Designing an antibody Fv against the chemotaxis protein CheX

The site on CheX from an unclassified Ammoniphilus posed a problem of mixed chemistry. Its helices and loops presented methionines and phenylalanines beside glutamate, polar amides and exposed backbone. A binder had to cover greasy side chains while accommodating neighbours that would otherwise hydrogen-bond to water. All structures described here, and all gains, losses and ties in binding, were computational estimates rather than measurements.

The target sequence, possibly one domain of the protein, was: MDEKIAPIIEGTLESISTIIPLPVSFQSPTWFKAPVHQKELGVLVSLTGDLHIRFILDGKMDTLCKLGESMFGMQLDNQMLESFAGELGNMIVGNLSTYLAGRGYVIDITPPTVMVGETKLYGFDQAVSIPFEMETIGQLNMVIIIDKD

The starting Fv was: VH: DVQLQESGPSLVKPSQTLSLTCSVTGDSNKNYLWSWIRKFPGNRLEYMGFVFQHFLSAYNPSLKSRISITRDTSKNQYYLDLNSVTTEDTATYYCANSRKGYWGQGTLVTVSA VL: DIVLTQSPATLSVTPGNSVSLSCRASQSIGDSLHWYQQKSHESPRLLIKYGSDSISGIPSRFSGSGSGTDFTLSINSVETEDFGMYFCQQNYSFPTTFGGGTKLEIK

Predicted structure:
């Protein structure tokens, strides 16, 4: 494994736990090759500069709806839900970027891109899937896309 | 212990813009959702809208495009702008964290010529 | 918008007695109903969330029940500090709305 990915994974787990105001449990990271199969809703956020990493927050609409209701105290309509997903992805990767800056990286974050509907994403060699569970809410998945060396 | 404090003018003339500030103190780092709610004479409450972190906001359709709710991340402050006010906008205005049920003390704003 | 109708508008009670406050929604809202108390010169205080879920720091004499369209706030053995206004709020759909309130006053 690339030695550079371990702090990225560790930082991602910490960022998710910090940003989401509920107990979060993580499944073991799983490596896979292209494509990424996104079923319903995904949020693409990238780090640029010293690191070039793509993050995809992937999940079912129902799970994001329940998480949104928990965080807002009200139900979100579809347009609000898509904006919430984008904000959530931005918050997780933004917090991770702060963690990495503390470790000496000079990096920037891109605006979030919300992808609606079934999508297959290619153009990478390896990726890591990190599923995480929020009790009574459901599961989301963070995908970290690693380019070939 | 989060504390919210509204500030701004207590008197605004019709057709002008009402601008209020909510200052948040305490542990607000995990509180992403900030709302404005107003209480009219006669005890009717109206949820005006919210801002969530940076990009997500939504407004009560009853206020149409008159309302804007924004955030200054550097000051931990949240703002309400309500344009083209009329005497029917006279109310006590509260900022609130809807997720936690926290409310400011409220500020009475009177719209009068 | 979802309309919440609270009844009665005013409820007079002798301290030590128990009361029930009603909130009726214009459509089913599941359990997405919250109760607030507002005393004179104070901000609203959240008492009950999601129809019946307790809030830390709220006396156990406050309880909520109901779902769908009919919700009840119960106060067992009313104390003198309980007098004031009580509002229900729905969070089922945006914009969230409030009931007109019930005034709880000393008999």
């Amino acid at each position: 494994m690339d030695e550079k990915i371990a702090p990225i994974i560790e930082g991602t787990l910490e960022s998710i736990s910090t940003i989401i105001p509920l107990p979060v449990s993580f499944q073991s990271p799983t490596w896979f090759k292209a494509p990424v199969h996104q079923k319903e809703l995904g949020v693409l956020v990238s780090l640029t500069g010293d690191l070039h990493i793509r993050f995809i927050l992937d999940g079912k609409m129902d799970t994001l709806c329940k998480l949104g209701e928990s965080m807002f105290g009200m139900q979100l309509d579809n347009q609000m839900l898509e904006s919430f997903a984008g904000e959530l992805g931005n918050m997780i990767v933004g917090n991770l970027s702060t963690y990495l800056a503390g470790r000496g990286y000079v990096i920037d974050i891109t605006p979030p891109t919300v992808m609606v509907g079934e999508t297959k994403l290619y153009g990478f060699d390896q990726a890591v899937s990190i599923p995480f569970e929020m009790e009574t809410i459901g599961q989301l998945n963070m995908v970290i896309i690693i380019d070939k060396d | 212990d989060v504390q919210l404090q509204e500030s701004g003018p207590s008197l605004v003339k019709p057709s002008q813009t009402l601008s209020l500030t909510c200052s948040v103190t305490g542990d607000s780092n995990k509180n992403y959702l900030w709302s404005w709610i107003r209480k009219f004479p006669g005890n009717r409450l109206e949820y005006m809208g919210f801002v969530f972190q940076h990009f997500l906001s939504a407004y009560n359709p009853s206020l149409k495009s008159r309302i804007s709710i924004t955030r200054d991340t550097s000051k931990n402050q949240y703002y309400l702008d309500l344009n083209s006010v009329t005497t029917e906008d006279t109310a006590t205005y509260y900022c609130a964290n809807s997720r936690k049920g926290y409310w400011g003390q409220g500020t009475l704003v009177t719209v009068s010529a | 918008d979802i309309v919440l109708t609270q009844s009665p508008a005013t409820l007079s009670v002798t301290p030590g007695n128990s009361v029930s406050l009603s909130c009726r929604a214009s459509q089913s809202i599941g359990d997405s109903l919250h109760w607030y108390q507002q005393k004179s010169h104070e901000s609203p205080r959240l008492l009950i969330k999601y129809g019946s879920d307790s809030i830390s720091g709220i006396p156990s004499r406050f309880s909520g029940s109901g779902s769908g369209t009919d919700f009840t706030l119960s106060i067992n053995s009313v104390e003198t500090e309980d007098f004031g206004m009580y509002f229900c709020q729905q969070n089922y759909s945006f914009p969230t709305t409030f009931g007109g309130g019930t005034k709880l006053e000393i008999k």

Binder residues carry the prefix HC for the heavy chain or LC for the light chain, and unprefixed residues belong to CheX. Numbering runs sequentially along each chain, without an antibody numbering scheme. Each round edited the best design so far, the incumbent, and was judged against it.

Round 1 combined HC S98Y in CDR-H3 with LC Y92L in CDR-L3, and the pair seemed to hurt predicted binding. The serine had only grazed F72, and the larger tyrosine did little more, brushing F72 and M74. The leucine still lay against Q75 and added a hydrogen bond between the two backbones. Losing a broad ring beside Q75 may have outweighed that bond, but either edit could have been responsible. Neither was kept.

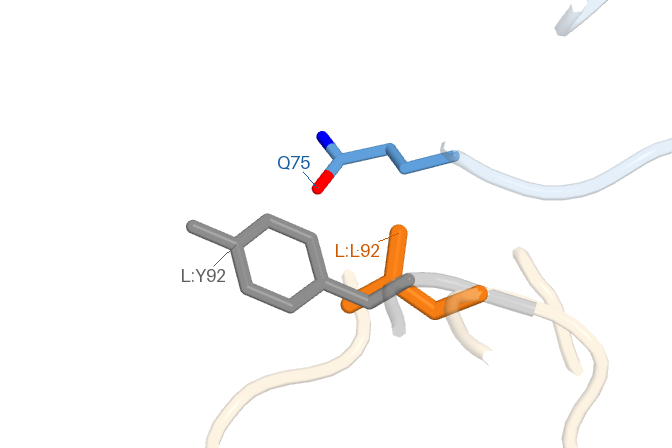
LC Y92L beside CheX Q75, with the old side chain in gray, the new one in orange and the target in blue. The close-ups each come from a single predicted structure, whose polar contacts are dashed; the text follows the consensus of the predictions, so the two can differ.

Round 2 made HC F55Y in CDR-H2, best thought of as a neutral edit for predicted binding. Both rings rested on E87 and N90, and the backbone hydrogen bond to E87 persisted. An added hydroxyl was presumably easy to accommodate among such polar neighbours. Elsewhere, HC K30 reached P21 and bonded to the backbone of S17 and T18, without net benefit. The incumbent stood.

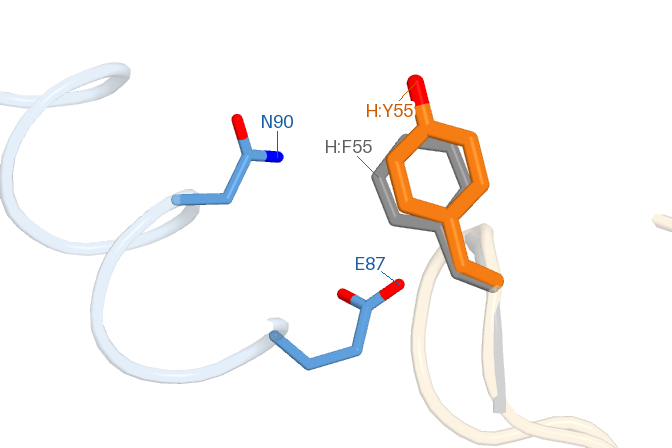
HC F55Y with CheX E87 and N90.

Swapping in LC F94Q in round 3 left a far weaker predicted binder. This CDR-L3 phenylalanine had lain against M74 and M80, whose flexible, sulfur-bearing side chains fit well around aromatic rings. With glutamine, the Fv could not be placed reliably on CheX. A polar amide was probably a poor substitute for that nonpolar surface, and the edit was dropped.

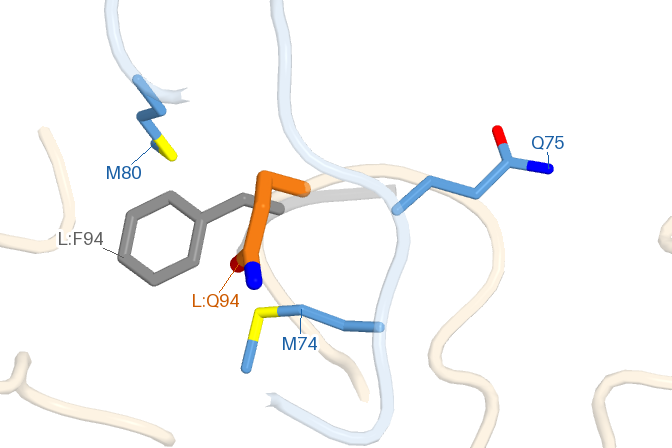
LC F94Q, laid onto the incumbent's pose, with CheX M74, Q75 and M80.

In round 4, HC F52Y in CDR-H2 seemed to hurt predicted binding severely. The phenylalanine had sat amid M71, F72, F84, E87 and M91, and the variant yielded no trustworthy model of the complex. Tyrosine differs only by a hydroxyl, but that group needs both room and a hydrogen-bonding partner. This largely hydrophobic pocket may have lacked either, so phenylalanine stayed.

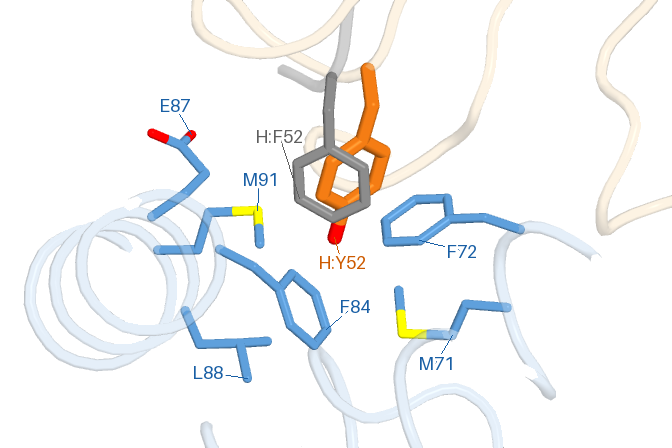
HC F52Y among CheX M71, F72, F84, E87, L88 and M91.

Round 5 brought HC R99F in CDR-H3, a predicted upgrade to binding. The arginine had touched P21 and M71 and hydrogen-bonded to the P21 backbone. The phenylalanine gave these up and settled against G73, while HC K30 picked up P21 and a bond to the T18 backbone. Glycine leaves its backbone open to a flat ring, and removing a charge from beside nonpolar residues may also have helped. This variant became the incumbent.

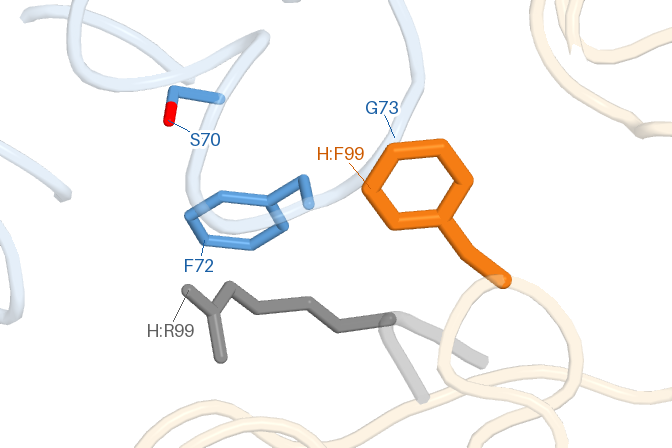
HC R99F, with the old binder laid onto the new pose, near CheX S70, F72 and G73.

With HC F50Y in CDR-H2, round 6 produced a much weaker predicted binder. The original ring had leaned on F72, whereas the tyrosine variant had no dependable placement. As at HC position 52, the likely difficulty was a hydroxyl forced into hydrophobic surroundings. The edit was discarded.

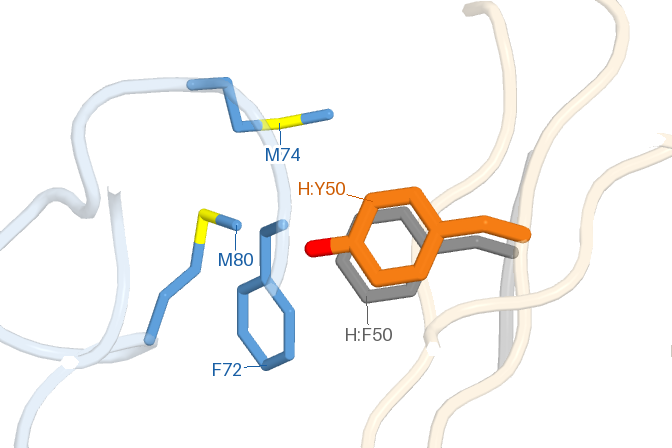
HC F50Y with CheX F72, M74 and M80.

Round 7 paired HC L56R in CDR-H2 with LC F94Y, which together appeared very harmful to predicted binding. The leucine had nestled among F72, M80, S83 and F84, and the phenylalanine against M74 and M80. No credible complex emerged afterwards. Both edits brought polar groups to mostly nonpolar surfaces, so this round could not divide the blame, and both were dropped.

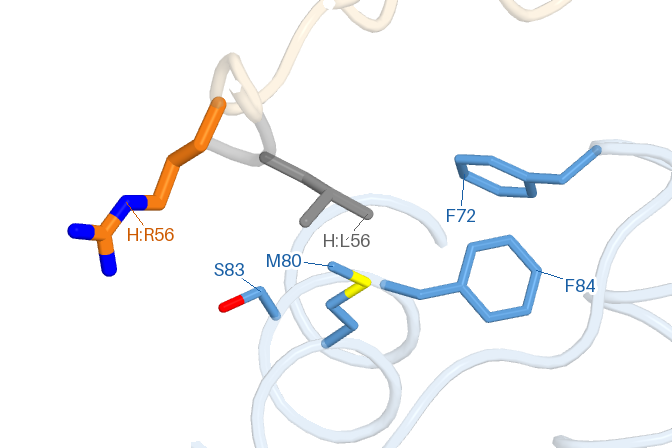
HC L56R, laid onto the incumbent's pose, with CheX F72, M80, S83 and F84.

HC F55H, in round 8, counted as a neutral edit for predicted binding. The phenylalanine had touched E87, N90 and P112 and bonded to E87 through its backbone. Histidine retained only E87, now with a side-chain hydrogen bond. Nearby, HC Y32 gained contact with I19 and HC L56 lost M80. Polar bonding may have offset the smaller footprint, consistent with a position tolerant of different rings. The incumbent was unchanged.

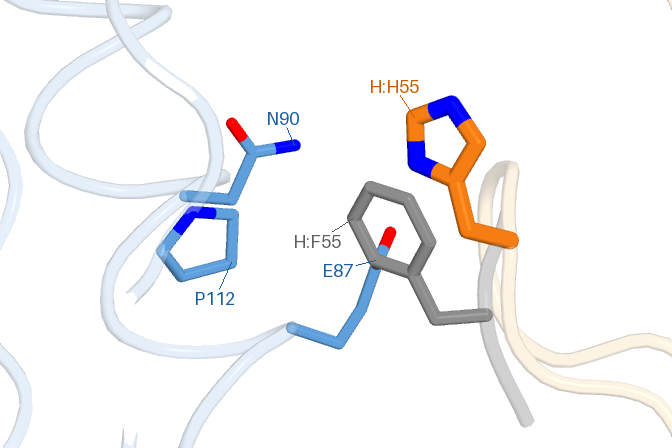
HC F55H with CheX E87, N90 and P112.

Substituting HC F52I in round 9 left the Fv a far weaker predicted binder. The ring's contacts with M71, F72, F84, E87 and M91 gave way to a complex too uncertain to interpret. Isoleucine is hydrophobic, but shorter and branched near the backbone. Taken with the tyrosine result, this suggested that the pocket selected for shape as well as greasiness. Phenylalanine was retained.

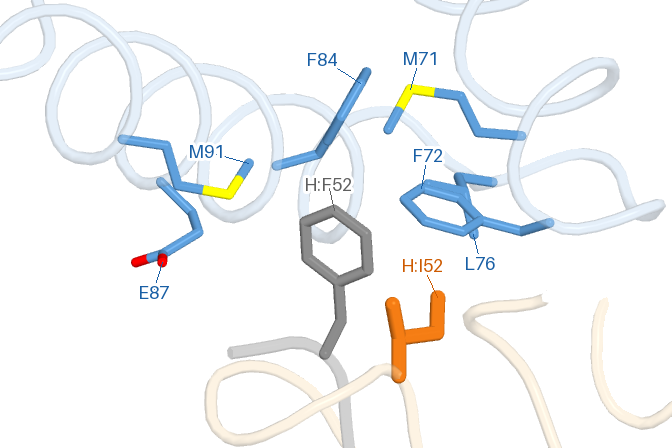
HC F52I among CheX M71, F72, L76, F84, E87 and M91.

Round 10 joined HC L56F to LC N91R in CDR-L3, and the combination seemed to help predicted binding. The new phenylalanine kept the leucine's contacts with F72, M80, S83 and F84 and added a backbone hydrogen bond to E87. Arginine preserved the asparagine's contacts with G73 and M74 and its bond to the G73 backbone, while also bonding to the F72 backbone. HC F50 gained M80, and HC K30 let go of T18 and P21. A larger ring could have filled the hydrophobic patch better, and arginine is well suited to bridging backbone carbonyls, but neither edit was tested alone. Both entered the incumbent.

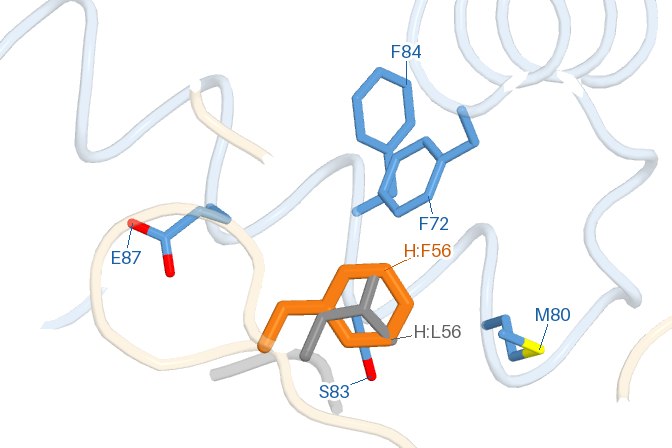
HC L56F with CheX F72, M80, S83, F84 and E87.

Round 11 tested LC F94Y alone, and it amounted to a large downgrade in predicted binding. Tyrosine still touched M74 and M80. HC F50 gained M74, while HC H54 lost its backbone hydrogen bond to E87. These shifts hardly explained so large a loss, although the glutamine result also suggested that polar groups were unwelcome here. The edit was rejected, and it showed that round 7 could not be blamed on HC L56R alone.

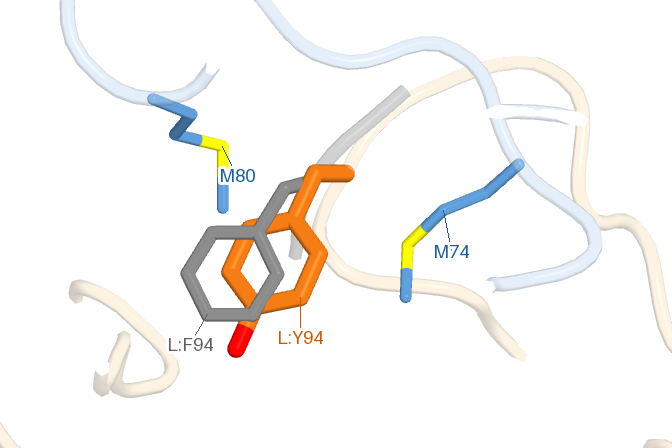
LC F94Y with CheX M74 and M80.

Introducing HC Y32R in CDR-H1 in round 12 gave a weaker predicted binder. The tyrosine had hydrogen-bonded to the I19 backbone and lain against M71 and M91. Arginine kept only M91. A charge beside methionines may have been costly, since it had no evident partner to compensate for shedding water. The incumbent remained.

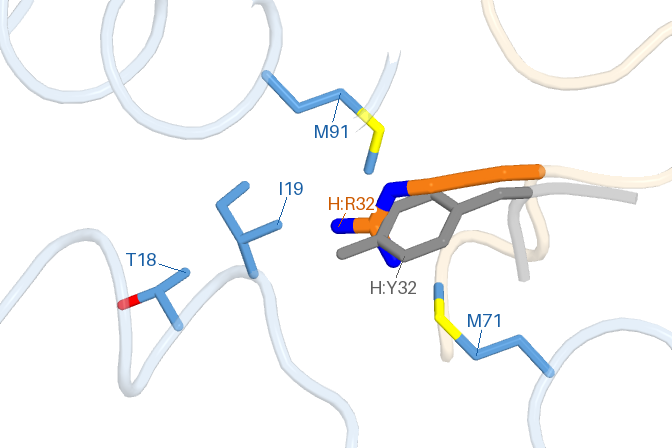
HC Y32R with CheX T18, I19, M71 and M91.

In round 13, LC Y92D appeared to hurt predicted binding. Where the tyrosine had rested on Q75, the short, charged aspartate scarcely reached it. HC K30 gained P21 and bonds to the backbone of S17 and I20, yet these did not rescue the variant. The result fitted round 1 in suggesting that a broad ring suited Q75, and tyrosine stayed.

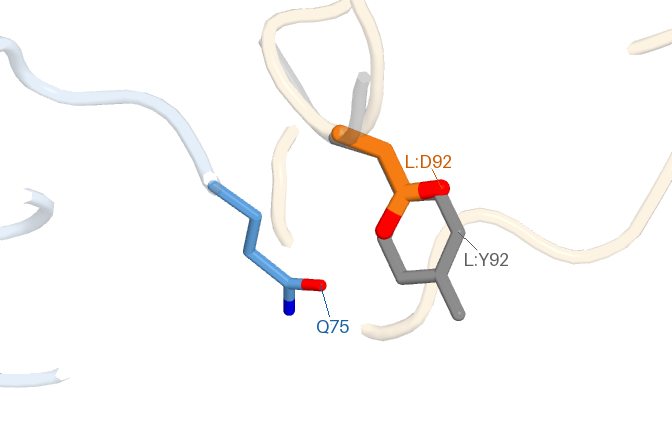
LC Y92D beside CheX Q75.

Round 14 combined HC F52Y with LC F94W, a steep downgrade in predicted binding. Tryptophan maintained contact with M74 and M80, but the tyrosine held only M71 and F72, losing F84, E87 and M91. HC Y32 lost I19, M71 and M91, while HC F50, HC F55 and HC F56 gained M74, M91 and L76, respectively. The rearrangement suggested that the hydroxyl again disturbed the pocket, leaving the tryptophan's own effect unknown. Neither edit was kept.

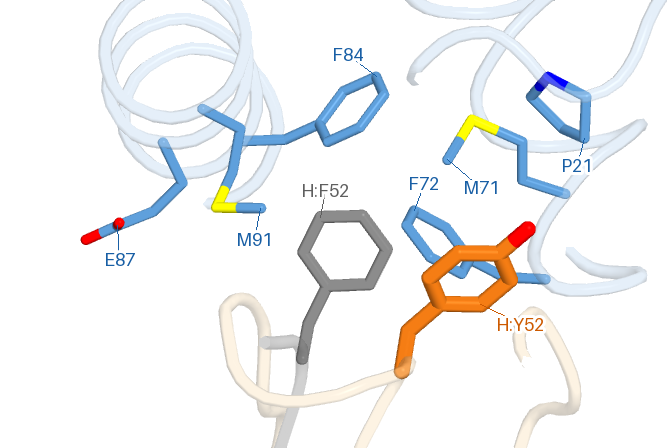
HC F52Y with CheX P21, M71, F72, F84, E87 and M91.

Swapping in HC Y32M in round 15 left a stronger predicted binder. The tyrosine's bond to I19 and contacts with M71 and M91 disappeared, and methionine made no persistent contact with CheX. HC F56 gained L76 and E87, and HC F50 traded F72 for M74, while HC F52 lost F84 and LC F94 lost M74. The contacts did not readily explain the gain. Perhaps a flexible, uncharged residue let the loops settle without the penalty inferred for arginine. The edit was carried forward.

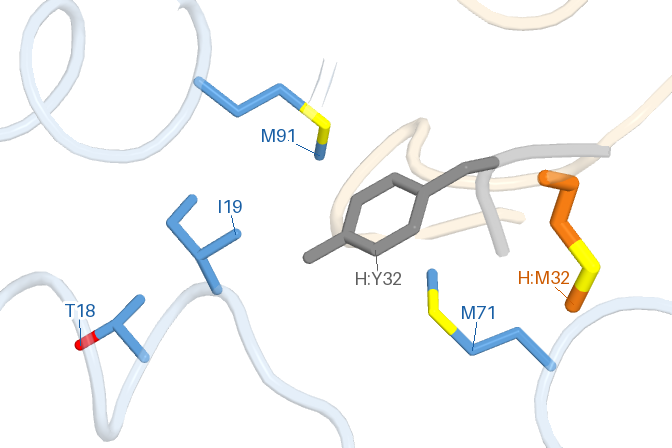
HC Y32M with CheX T18, I19, M71 and M91.

The best design overall thus carried HC Y32M/L56F/R99F and LC N91R. It was predicted to bind far better than the starting Fv, with a confidently modelled interface.

Its sequence was: VH: DVQLQESGPSLVKPSQTLSLTCSVTGDSNKNMLWSWIRKFPGNRLEYMGFVFQHFFSAYNPSLKSRISITRDTSKNQYYLDLNSVTTEDTATYYCANSFKGYWGQGTLVTVSA VL: DIVLTQSPATLSVTPGNSVSLSCRASQSIGDSLHWYQQKSHESPRLLIKYGSDSISGIPSRFSGSGSGTDFTLSINSVETEDFGMYFCQQRYSFPTTFGGGTKLEIK

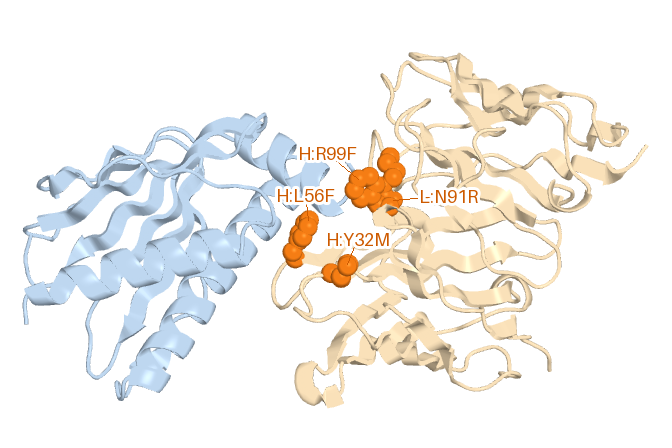
The final complex, with CheX in pale blue, the Fv in pale orange and side chains that differ from the start as orange spheres.

The predictions favored a core of phenylalanines over the methionine-rich face of CheX: HC F52 against M71, F72 and M91, HC F50 against M74 and M80, and LC F94 against M80. HC F99 suited the loop around G73. HC F56 on the patch around F84 and LC R91 on the backbone of F72 and G73 were favored as a pair. At the polar margin, LC position 92 did best with tyrosine against Q75, while HC position 55 accepted phenylalanine, tyrosine or histidine beside E87. HC position 32 preferred methionine and needed no direct contact.

The predictions argued against adding a hydroxyl to the rings at HC positions 50 and 52 or LC position 94, and against isoleucine at HC 52, glutamine at LC 94, arginine at HC 32 and aspartate at LC 92. Extra hydrogen bonds at the periphery did not reliably help. What the models favored was well-fitting nonpolar rings in the centre, with polar groups placed where CheX offered them a partner.